Shaping an antibody Fv against an ABM domain-containing protein

The surface this antibody covers is made of two proline-rich loops and the strand residues beside them. Proline rings and small nonpolar side chains provide patches for close packing, while acidic residues among them offer partners for hydrogen bonds and salt bridges. The target is an ABM domain-containing protein, and the sequence shown may be one domain of it.

Target: MSVALMWEARAEAGRGPELLDWARAQALEPPPVRRETFRAPQDRVLVITWWDAPYEAEVPELPAPPPELVSRPPHRWRFEPAD

Starting Fv: VH: DVQLQESGPSLVKPSQTLSLTCSVTGDSIRIGAWSWIRKFPGNRLEYMGYVTKDGRTKYNPSLKSRISITRDTSKNQYYLDLNSVTTEDTATYYCANASGNYWGQGTLVTVSA VL: DIVLTQSPATLSVTPGNSVSLSCRASQSVRSYLHWYQQKSHESPRLLIKYASFRASGIPSRFRGRGRGTRFRLSINSVETEDFGMYFCQQIGKFPYTFGGGTKLEIK

A model of the two together, with the target as the first chain:
Amino acid sequence: MSVALMWEARAEAGRGPELLDWARAQALEPPPVRRETFRAPQDRVLVITWWDAPYEAEVPELPAPPPELVSRPPHRWRFEPAD
Amino acid sequence: DVQLQESGPSLVKPSQTLSLTCSVTGDSIRIGAWSWIRKFPGNRLEYMGYVTKDGRTKYNPSLKSRISITRDTSKNQYYLDLNSVTTEDTATYYCANASGNYWGQGTLVTVSA
Amino acid sequence: DIVLTQSPATLSVTPGNSVSLSCRASQSVRSYLHWYQQKSHESPRLLIKYASFRASGIPSRFRGRGRGTRFRLSINSVETEDFGMYFCQQIGKFPYTFGGGTKLEIK
Repeated sequence: MSVALMWEARAEAGRGPELLDWARAQALEPPPVRRETFRAPQDRVLVITWWDAPYEAEVPELPAPPPELVSRPPHRWRFEPAD
Repeated sequence: DVQLQESGPSLVKPSQTLSLTCSVTGDSIRIGAWSWIRKFPGNRLEYMGYVTKDGRTKYNPSLKSRISITRDTSKNQYYLDLNSVTTEDTATYYCANASGNYWGQGTLVTVSA
Repeated sequence: DIVLTQSPATLSVTPGNSVSLSCRASQSVRSYLHWYQQKSHESPRLLIKYASFRASGIPSRFRGRGRGTRFRLSINSVETEDFGMYFCQQIGKFPYTFGGGTKLEIK
């Protein structure tokens, strides 16, 4: 019984590293079973969190970044294991 | 199959440091968060604190600076140190993962002169 | 700290009957509440996570509900293996406090 949450954001041009640092600093309470942070071209940051919870469960989520840091609102999606 | 096992002394004298080890098998402590909880006589449970995969810790304010939770990822173990114990620290100590799915069997630690 | 008040302290029931256990929080914990069972000489066993979702391997006779400050654990048709202590735990605000427990015993 698990759910993965995807949080993806794009920084203002050239501010990807600052967004990455900000995202890595965000504490989640309670902490997830697993948390991984990724960077991608065009100043994008992805955080995936895994939770021992059903797909529908309300679990902690990363907040929206400071508005001045990002070019758009973050994208948020839920996934369940396929395997 | 995930298993947690507490180990350490069963008797500690007042003013000493209580030191316990949690050995984890079937999962890596480099993933998730790992907790210590204790149960006092009379069935009162207290959440003591946790350590995360990136080494961050959070400690119950009731324990102030007496508590330290550390880890050794090469041994897949994490540890509890509780300084300056008194008889009020007599309890059964459990290690557990943060989700609460997996608990050790518990170890009774008695603090007595 | 968020205080969790469990009631009743002791609940006597004849096997086959149903019971409901209460957990009340001193402030909202949204759905961030777990239920545990602890039998004599055993470690706590997670029953319900996030107020209403049964943990793996937990029989369907266990049901949780609630949100905010009021939570209940129901056990339909209590079986002899169900006797023991039941604890709620909030995980919404550190430290993740526990209730004082309800003892479920045979009538």

All structures and effects on binding described here come from calculation rather than experiment. Antibody residues are marked VH or VL and numbered sequentially along each chain, and residues with no chain label belong to the target.

At the outset, VH lies over the stretch from E29 to R35, where VH G32 forms a backbone-to-backbone hydrogen bond with V33. VL covers the stretch from D52 to P60 and reaches across to E29 and P30. Each candidate is made from the current lead, initially this starting Fv, and is compared with it.

The first candidate, VL Y32I, leaves predicted binding about the same. The CDR-L1 tyrosine lies across E58, V59 and P60, whereas the shorter isoleucine reaches only P60. A hydrogen bond from VH N101 to D52 also disappears. A smaller nonpolar group seems adequate here, but it offers no gain and is not adopted.

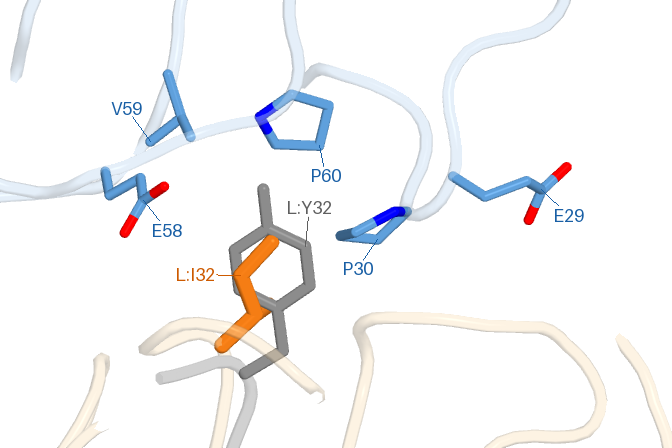
VL Y32I near E29, P30 and E58 to P60, with the old side chain in gray, the new one in orange and target residues in blue. In every panel, a dashed line is a polar contact in that particular model; the text goes by what most predictions agree on, which may be fewer bonds.

With VL Y32D, the modelled interaction gets weaker. The complex has no reliable arrangement from which to read new contacts. Unlike isoleucine, aspartate would bring a negative charge close to E58 and give V59 and P60 little nonpolar surface, which may explain the difference between the two substitutions.

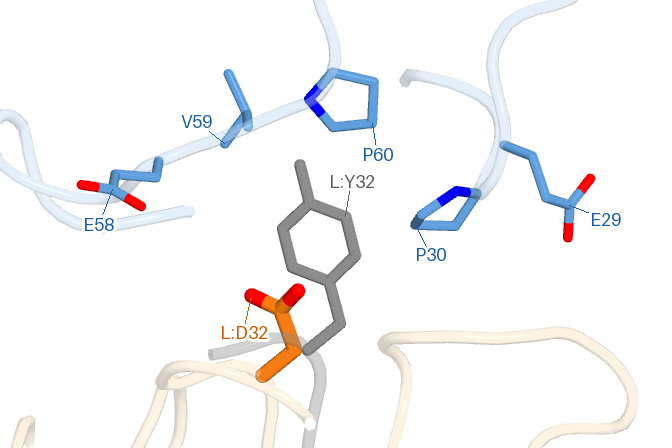
VL Y32D with target residues E29, P30, E58, V59 and P60.

VL I91P makes little difference to predicted binding. Isoleucine in CDR-L3 rests against P30, while proline only grazes E29 and P30. Elsewhere, VH R56 comes near the similarly charged R35. Loosening the contact with P30 costs little, suggesting that this position carries only a small part of the interface. The lead is unchanged.

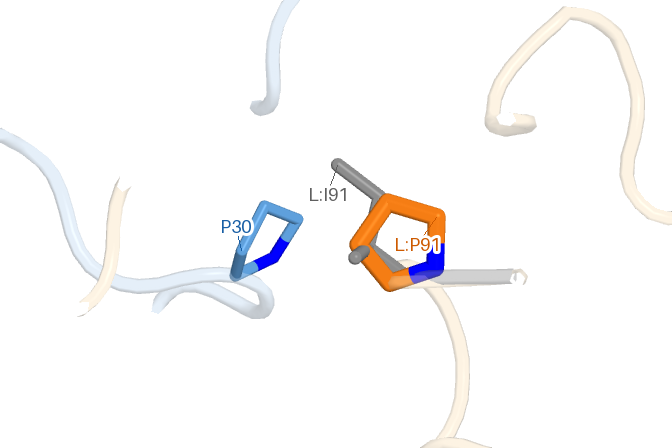
VL I91P beside target residue P30.

VL R30G is predicted to diminish binding. The CDR-L1 arginine forms a salt bridge with E58, and without it the placement of the Fv becomes uncertain. Glycine removes the positive charge and makes the loop more flexible. Either could matter, though the lost charge pair is the more direct explanation.

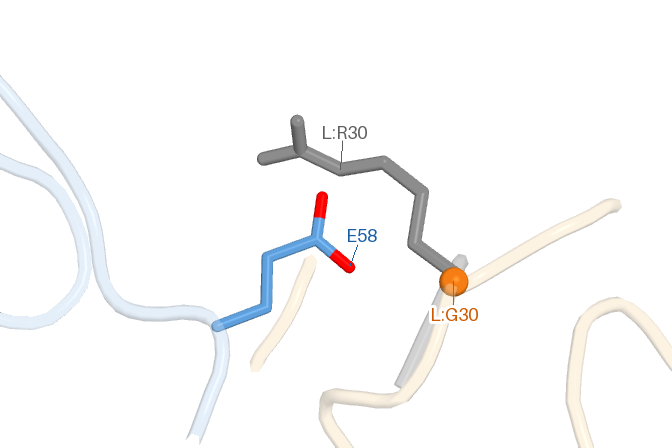
VL R30G and target residue E58.

Combining VL S31Y/Y32F/F53Y weakens the modelled interaction. In the lead, VL S31 just brushes E58, VL Y32 covers E58 to P60, and VL F53 in CDR-L2 lies against P54, E56 and A57. The candidate yields no dependable binding geometry. A large ring in place of serine might crowd the loop, but its effect cannot be separated from those of removing one hydroxyl and adding another.

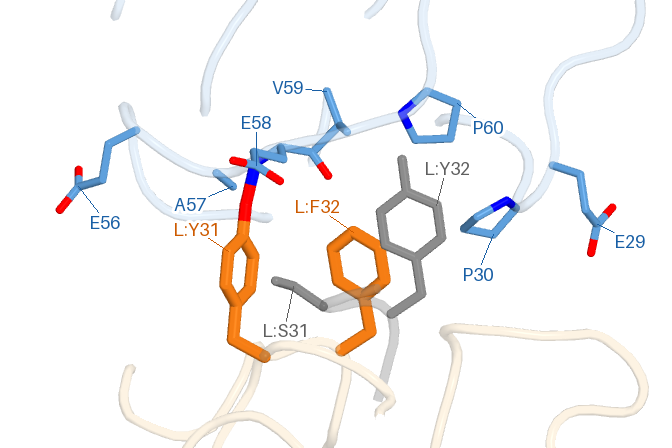
VL S31Y and VL Y32F with E29, P30 and the target segment E56 to P60.

For VL I91L, computed binding is essentially unchanged. Leucine meets P30 as isoleucine does, and VH R56 again approaches R35. Together with the proline result, this suggests that the position accepts nonpolar side chains of several shapes. Isoleucine stays.

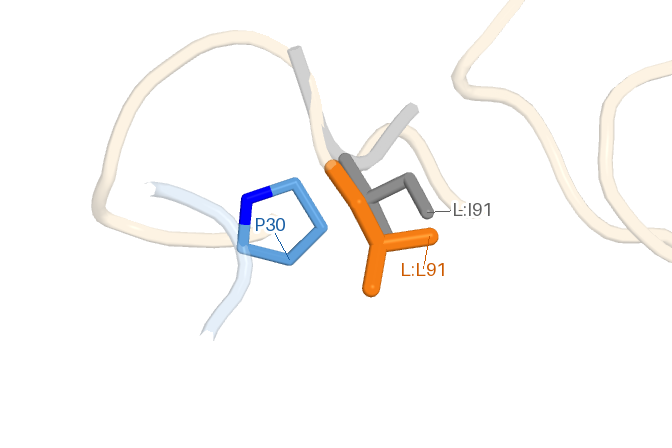
VL I91L next to target residue P30.

VH Y50I has no clear effect on the modelled interaction. The CDR-H2 tyrosine donates a hydrogen bond to E29 and lies against P31, while isoleucine loses the bond and scarcely reaches the proline. However, VL F94 gains a backbone hydrogen bond to E29, and VL Y96 shifts its packing from P30 to E29. These adjustments may offset the loss. The starting Fv remains the lead.

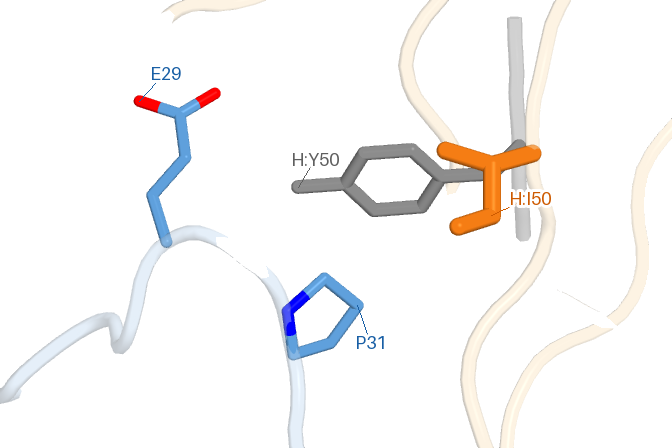
VH Y50I with target residues E29 and P31.

VH T52L is predicted to boost binding. Threonine at this CDR-H2 position has no persistent contact with the target, but the longer leucine reaches P31. A proline ring presents a largely nonpolar face, so covering it with a hydrocarbon side chain plausibly accounts for the gain. This candidate becomes the current lead.

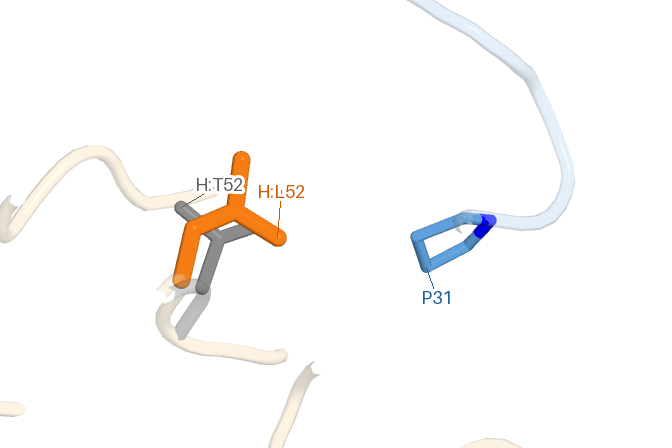
VH T52L and target residue P31.

With VH A33V, the modelled interaction gets stronger. Both alanine and valine in CDR-H1 touch P31, and the added methyl groups probably fill the space around it more fully. The effects extend further: VH S99 now contacts and hydrogen bonds to D52, VL Y50 gains A57, and VH K53 loses its hydrogen bond to the R35 backbone. Some of the benefit may therefore come from a small resettling of the interface. Valine is carried forward.

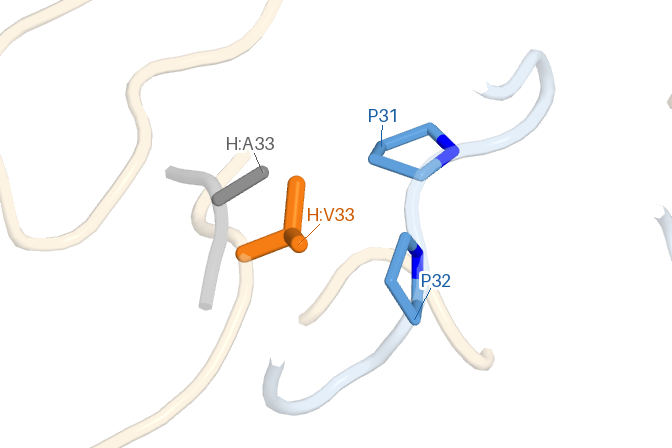
VH A33V beside target prolines P31 and P32.

VL R30K/S31T/Y50K sharply diminishes predicted binding. These positions had supplied a salt bridge to E58, a glancing contact with the same residue, and an aromatic ring against A53, A57 and V59. No trustworthy arrangement emerges for the candidate. Lysine preserves the charge of VL R30 with a shorter reach, but it seems a poor match for the nonpolar patch under VL Y50. The individual effects remain unresolved, and all are discarded.

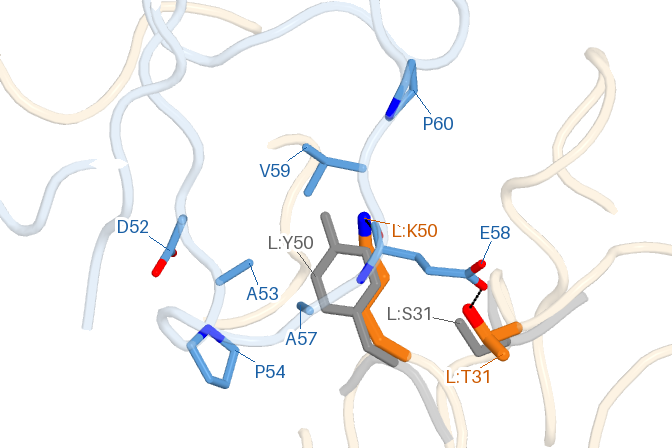
VL Y50K and VL S31T with target residues D52 to P54 and A57 to P60.

The pair VH L52I/K53Y strengthens the modelled interaction. Isoleucine keeps the contact that leucine made with P31. Its CDR-H2 neighbor changes from a lysine with no lasting contact to a tyrosine lying along P32, V33, R34 and R35. A broad ring can cover both backbone and the nonpolar portions of side chains, making this a likely source of improvement, although neither substitution is tested alone. Both enter the lead.

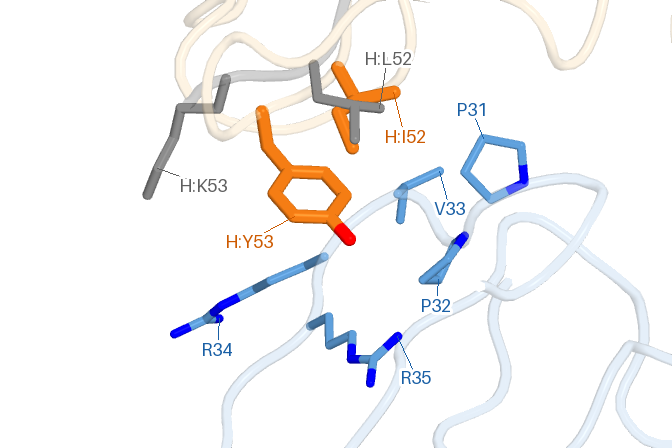
VH L52I/K53Y alongside the target segment P31 to R35.

Under VH Y50S/S99R, the modelled interaction becomes much weaker. The lead uses VH Y50 to engage E29 and P31, and VH S99 in CDR-H3 to hydrogen bond with D52. The candidate cannot be placed with any certainty. Arginine might seem a natural partner for aspartate, but it may be too large for the space serine occupies. Shrinking VH Y50 to serine could also leave a gap, so the cause is ambiguous.

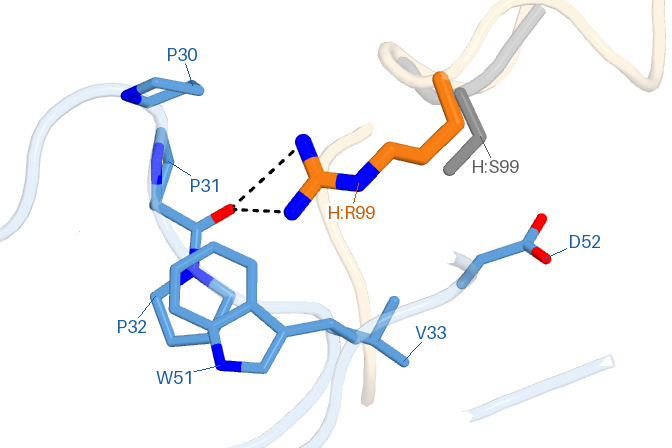
VH S99R with target residues P30 to V33, W51 and D52.

A large drop in predicted binding follows from VH I52F combined with VL Y96I. Phenylalanine still touches P31, but isoleucine in CDR-L3 gives up the tyrosine's hydrogen bond to E29 and its packing against E29 and P30. VL I91 picks up P30, while VH Y53 loses R35 and VL Y32 loses E58. The missing tyrosine is a plausible cause, though the bulkier phenylalanine could also disturb the fit. The lead stands.

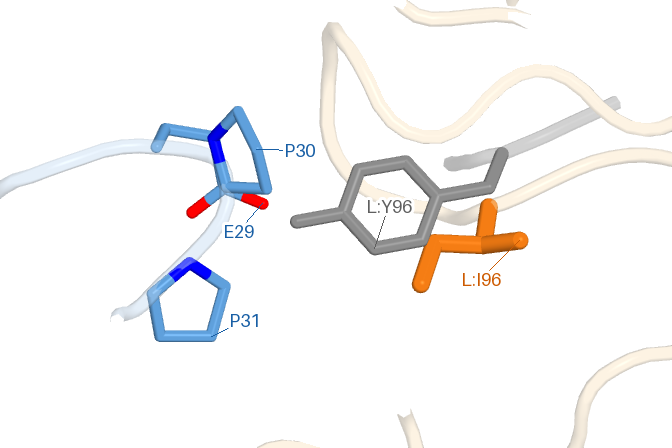
VL Y96I with target residues E29, P30 and P31.

In CDR-H3, VH A98L/S99G/N101S is predicted to boost binding. Leucine lightly touches P30 and P31, where alanine had no regular contact. Glycine and serine give up the hydrogen bonds that VH S99 and VH N101 made to D52. VH I31 gains contact with V33, and VH Y50 loses its bond to E29. These contacts do not readily explain the gain, although the loop may fit with less strain. The substitutions are adopted together.

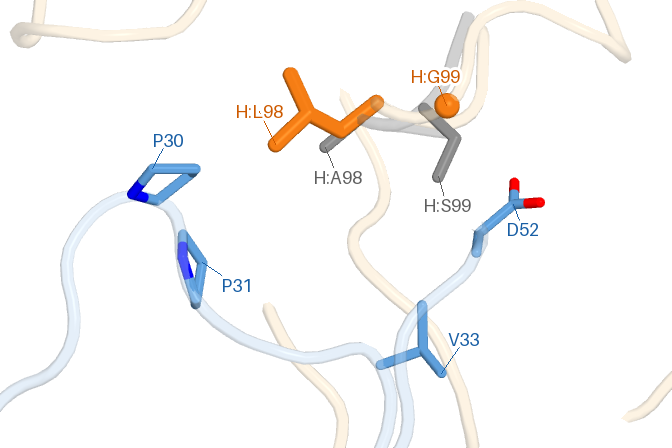
VH A98L and VH S99G near target residues P30, P31, V33 and D52.

VH Y53K together with VL Y32F makes the modelled interaction weaker. The restored lysine hydrogen bonds to the R35 backbone but surrenders the tyrosine's coverage of P32 to R35. Phenylalanine in VL retains the contacts with P30 and E58 to P60. VH I52 loses P31, while VH L98 settles against it and VH I31 gains R34. The pattern points toward the lost VH ring, without excluding a role for the VL hydroxyl. Both tyrosines stay.

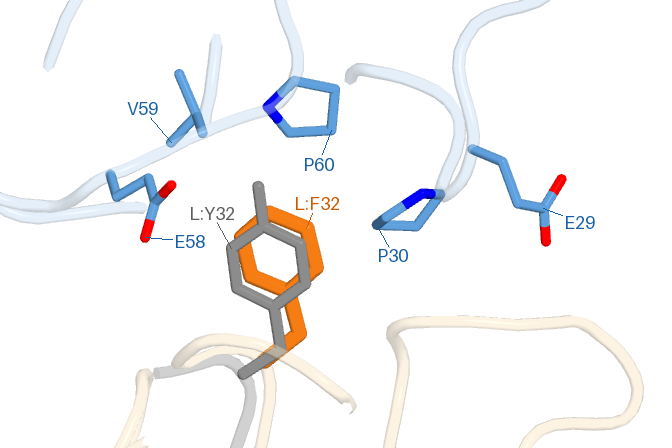
VL Y32F with target residues E29, P30 and E58 to P60.

Predicted binding holds steady with VH Y50F. The tyrosine in the current lead no longer hydrogen bonds to E29, and phenylalanine preserves its contact with P31. Elsewhere, VL I91 gains P30 and VL Y32 loses E58. As with the earlier isoleucine, the hydroxyl appears dispensable, but removing it brings no advantage and the lead is retained.

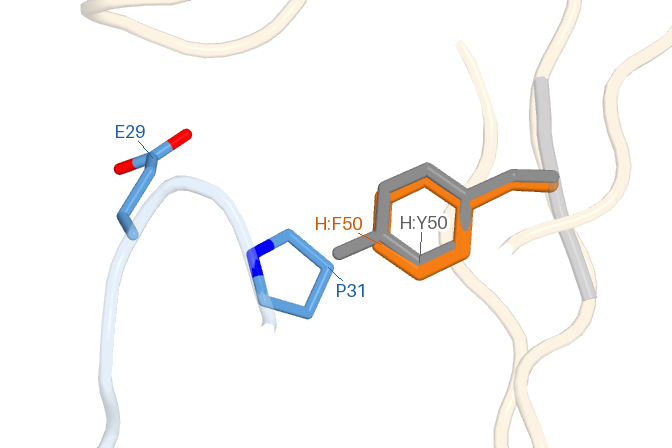
VH Y50F beside target residues E29 and P31.

VH G32A diminishes computed binding. Alanine preserves the backbone hydrogen bond from CDR-H1 to V33 and adds a side-chain contact with it. VH I31, however, loses V33, while VH L98 moves against P31. Where two backbones approach this closely, even a methyl group may displace a neighbor or restrict a conformation that glycine adopts easily. Glycine is kept.

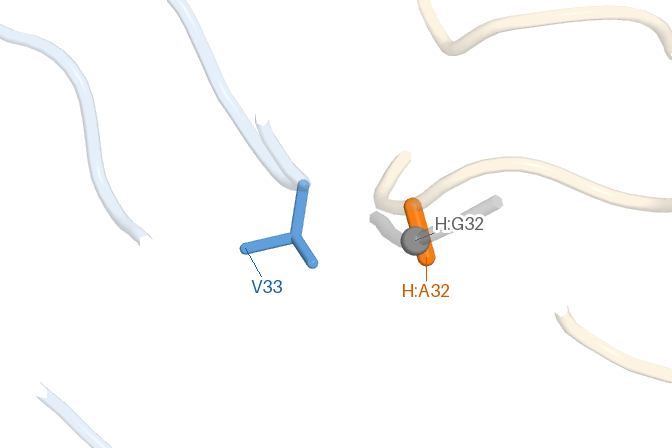
VH G32A and target residue V33.

The best design overall carries VH A33V/T52I/K53Y/A98L/S99G/N101S, with VL unchanged. It is predicted to bind much more strongly than the starting Fv, and its interface is modelled with confidence.

Final Fv: VH: DVQLQESGPSLVKPSQTLSLTCSVTGDSIRIGVWSWIRKFPGNRLEYMGYVIYDGRTKYNPSLKSRISITRDTSKNQYYLDLNSVTTEDTATYYCANLGGSYWGQGTLVTVSA VL: DIVLTQSPATLSVTPGNSVSLSCRASQSVRSYLHWYQQKSHESPRLLIKYASFRASGIPSRFRGRGRGTRFRLSINSVETEDFGMYFCQQIGKFPYTFGGGTKLEIK

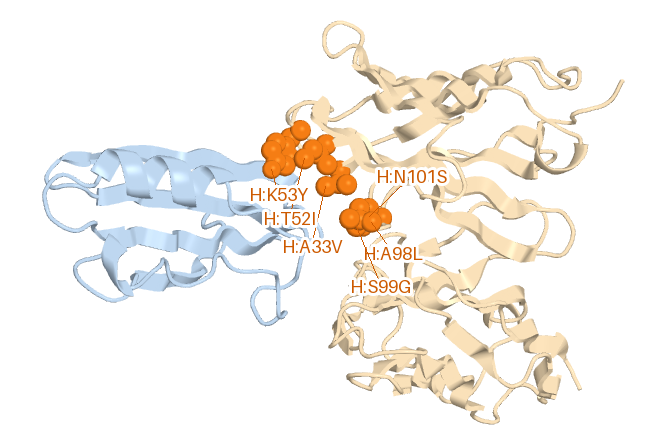
The final complex, with the target in pale blue, the Fv in pale orange and side chains that differ from the start as orange spheres.

On the VH side, the predictions favor nonpolar coverage of P31 and the segment that follows it. That means valine at VH 33, leucine or isoleucine at VH 52, and, on evidence from paired substitutions, tyrosine at VH 53 along P32 to R35. Glycine suits VH 32, where the backbone pairs with V33. VH 50 accepts tyrosine, phenylalanine or isoleucine, and VL 91 is similarly tolerant. CDR-H3 does well with VH L98, G99 and S101 as a set, without needing its earlier hydrogen bonds to D52.

Around the acidic residues, the favored design keeps complementary partners: VH K58 and VL Y96 for E29, framework VL K49 for D52, and VL R30 and framework VL R67 for E58. VL Y32, Y50 and F53 cover the loop from A53 to P60. The predictions argue against an acidic residue at VL 32, removing the VL R30 side chain, or enlarging VH G32. From combined substitutions, they also suggest caution with lysine at VL 50, arginine at VH 99, and any loss of the VL Y96 ring.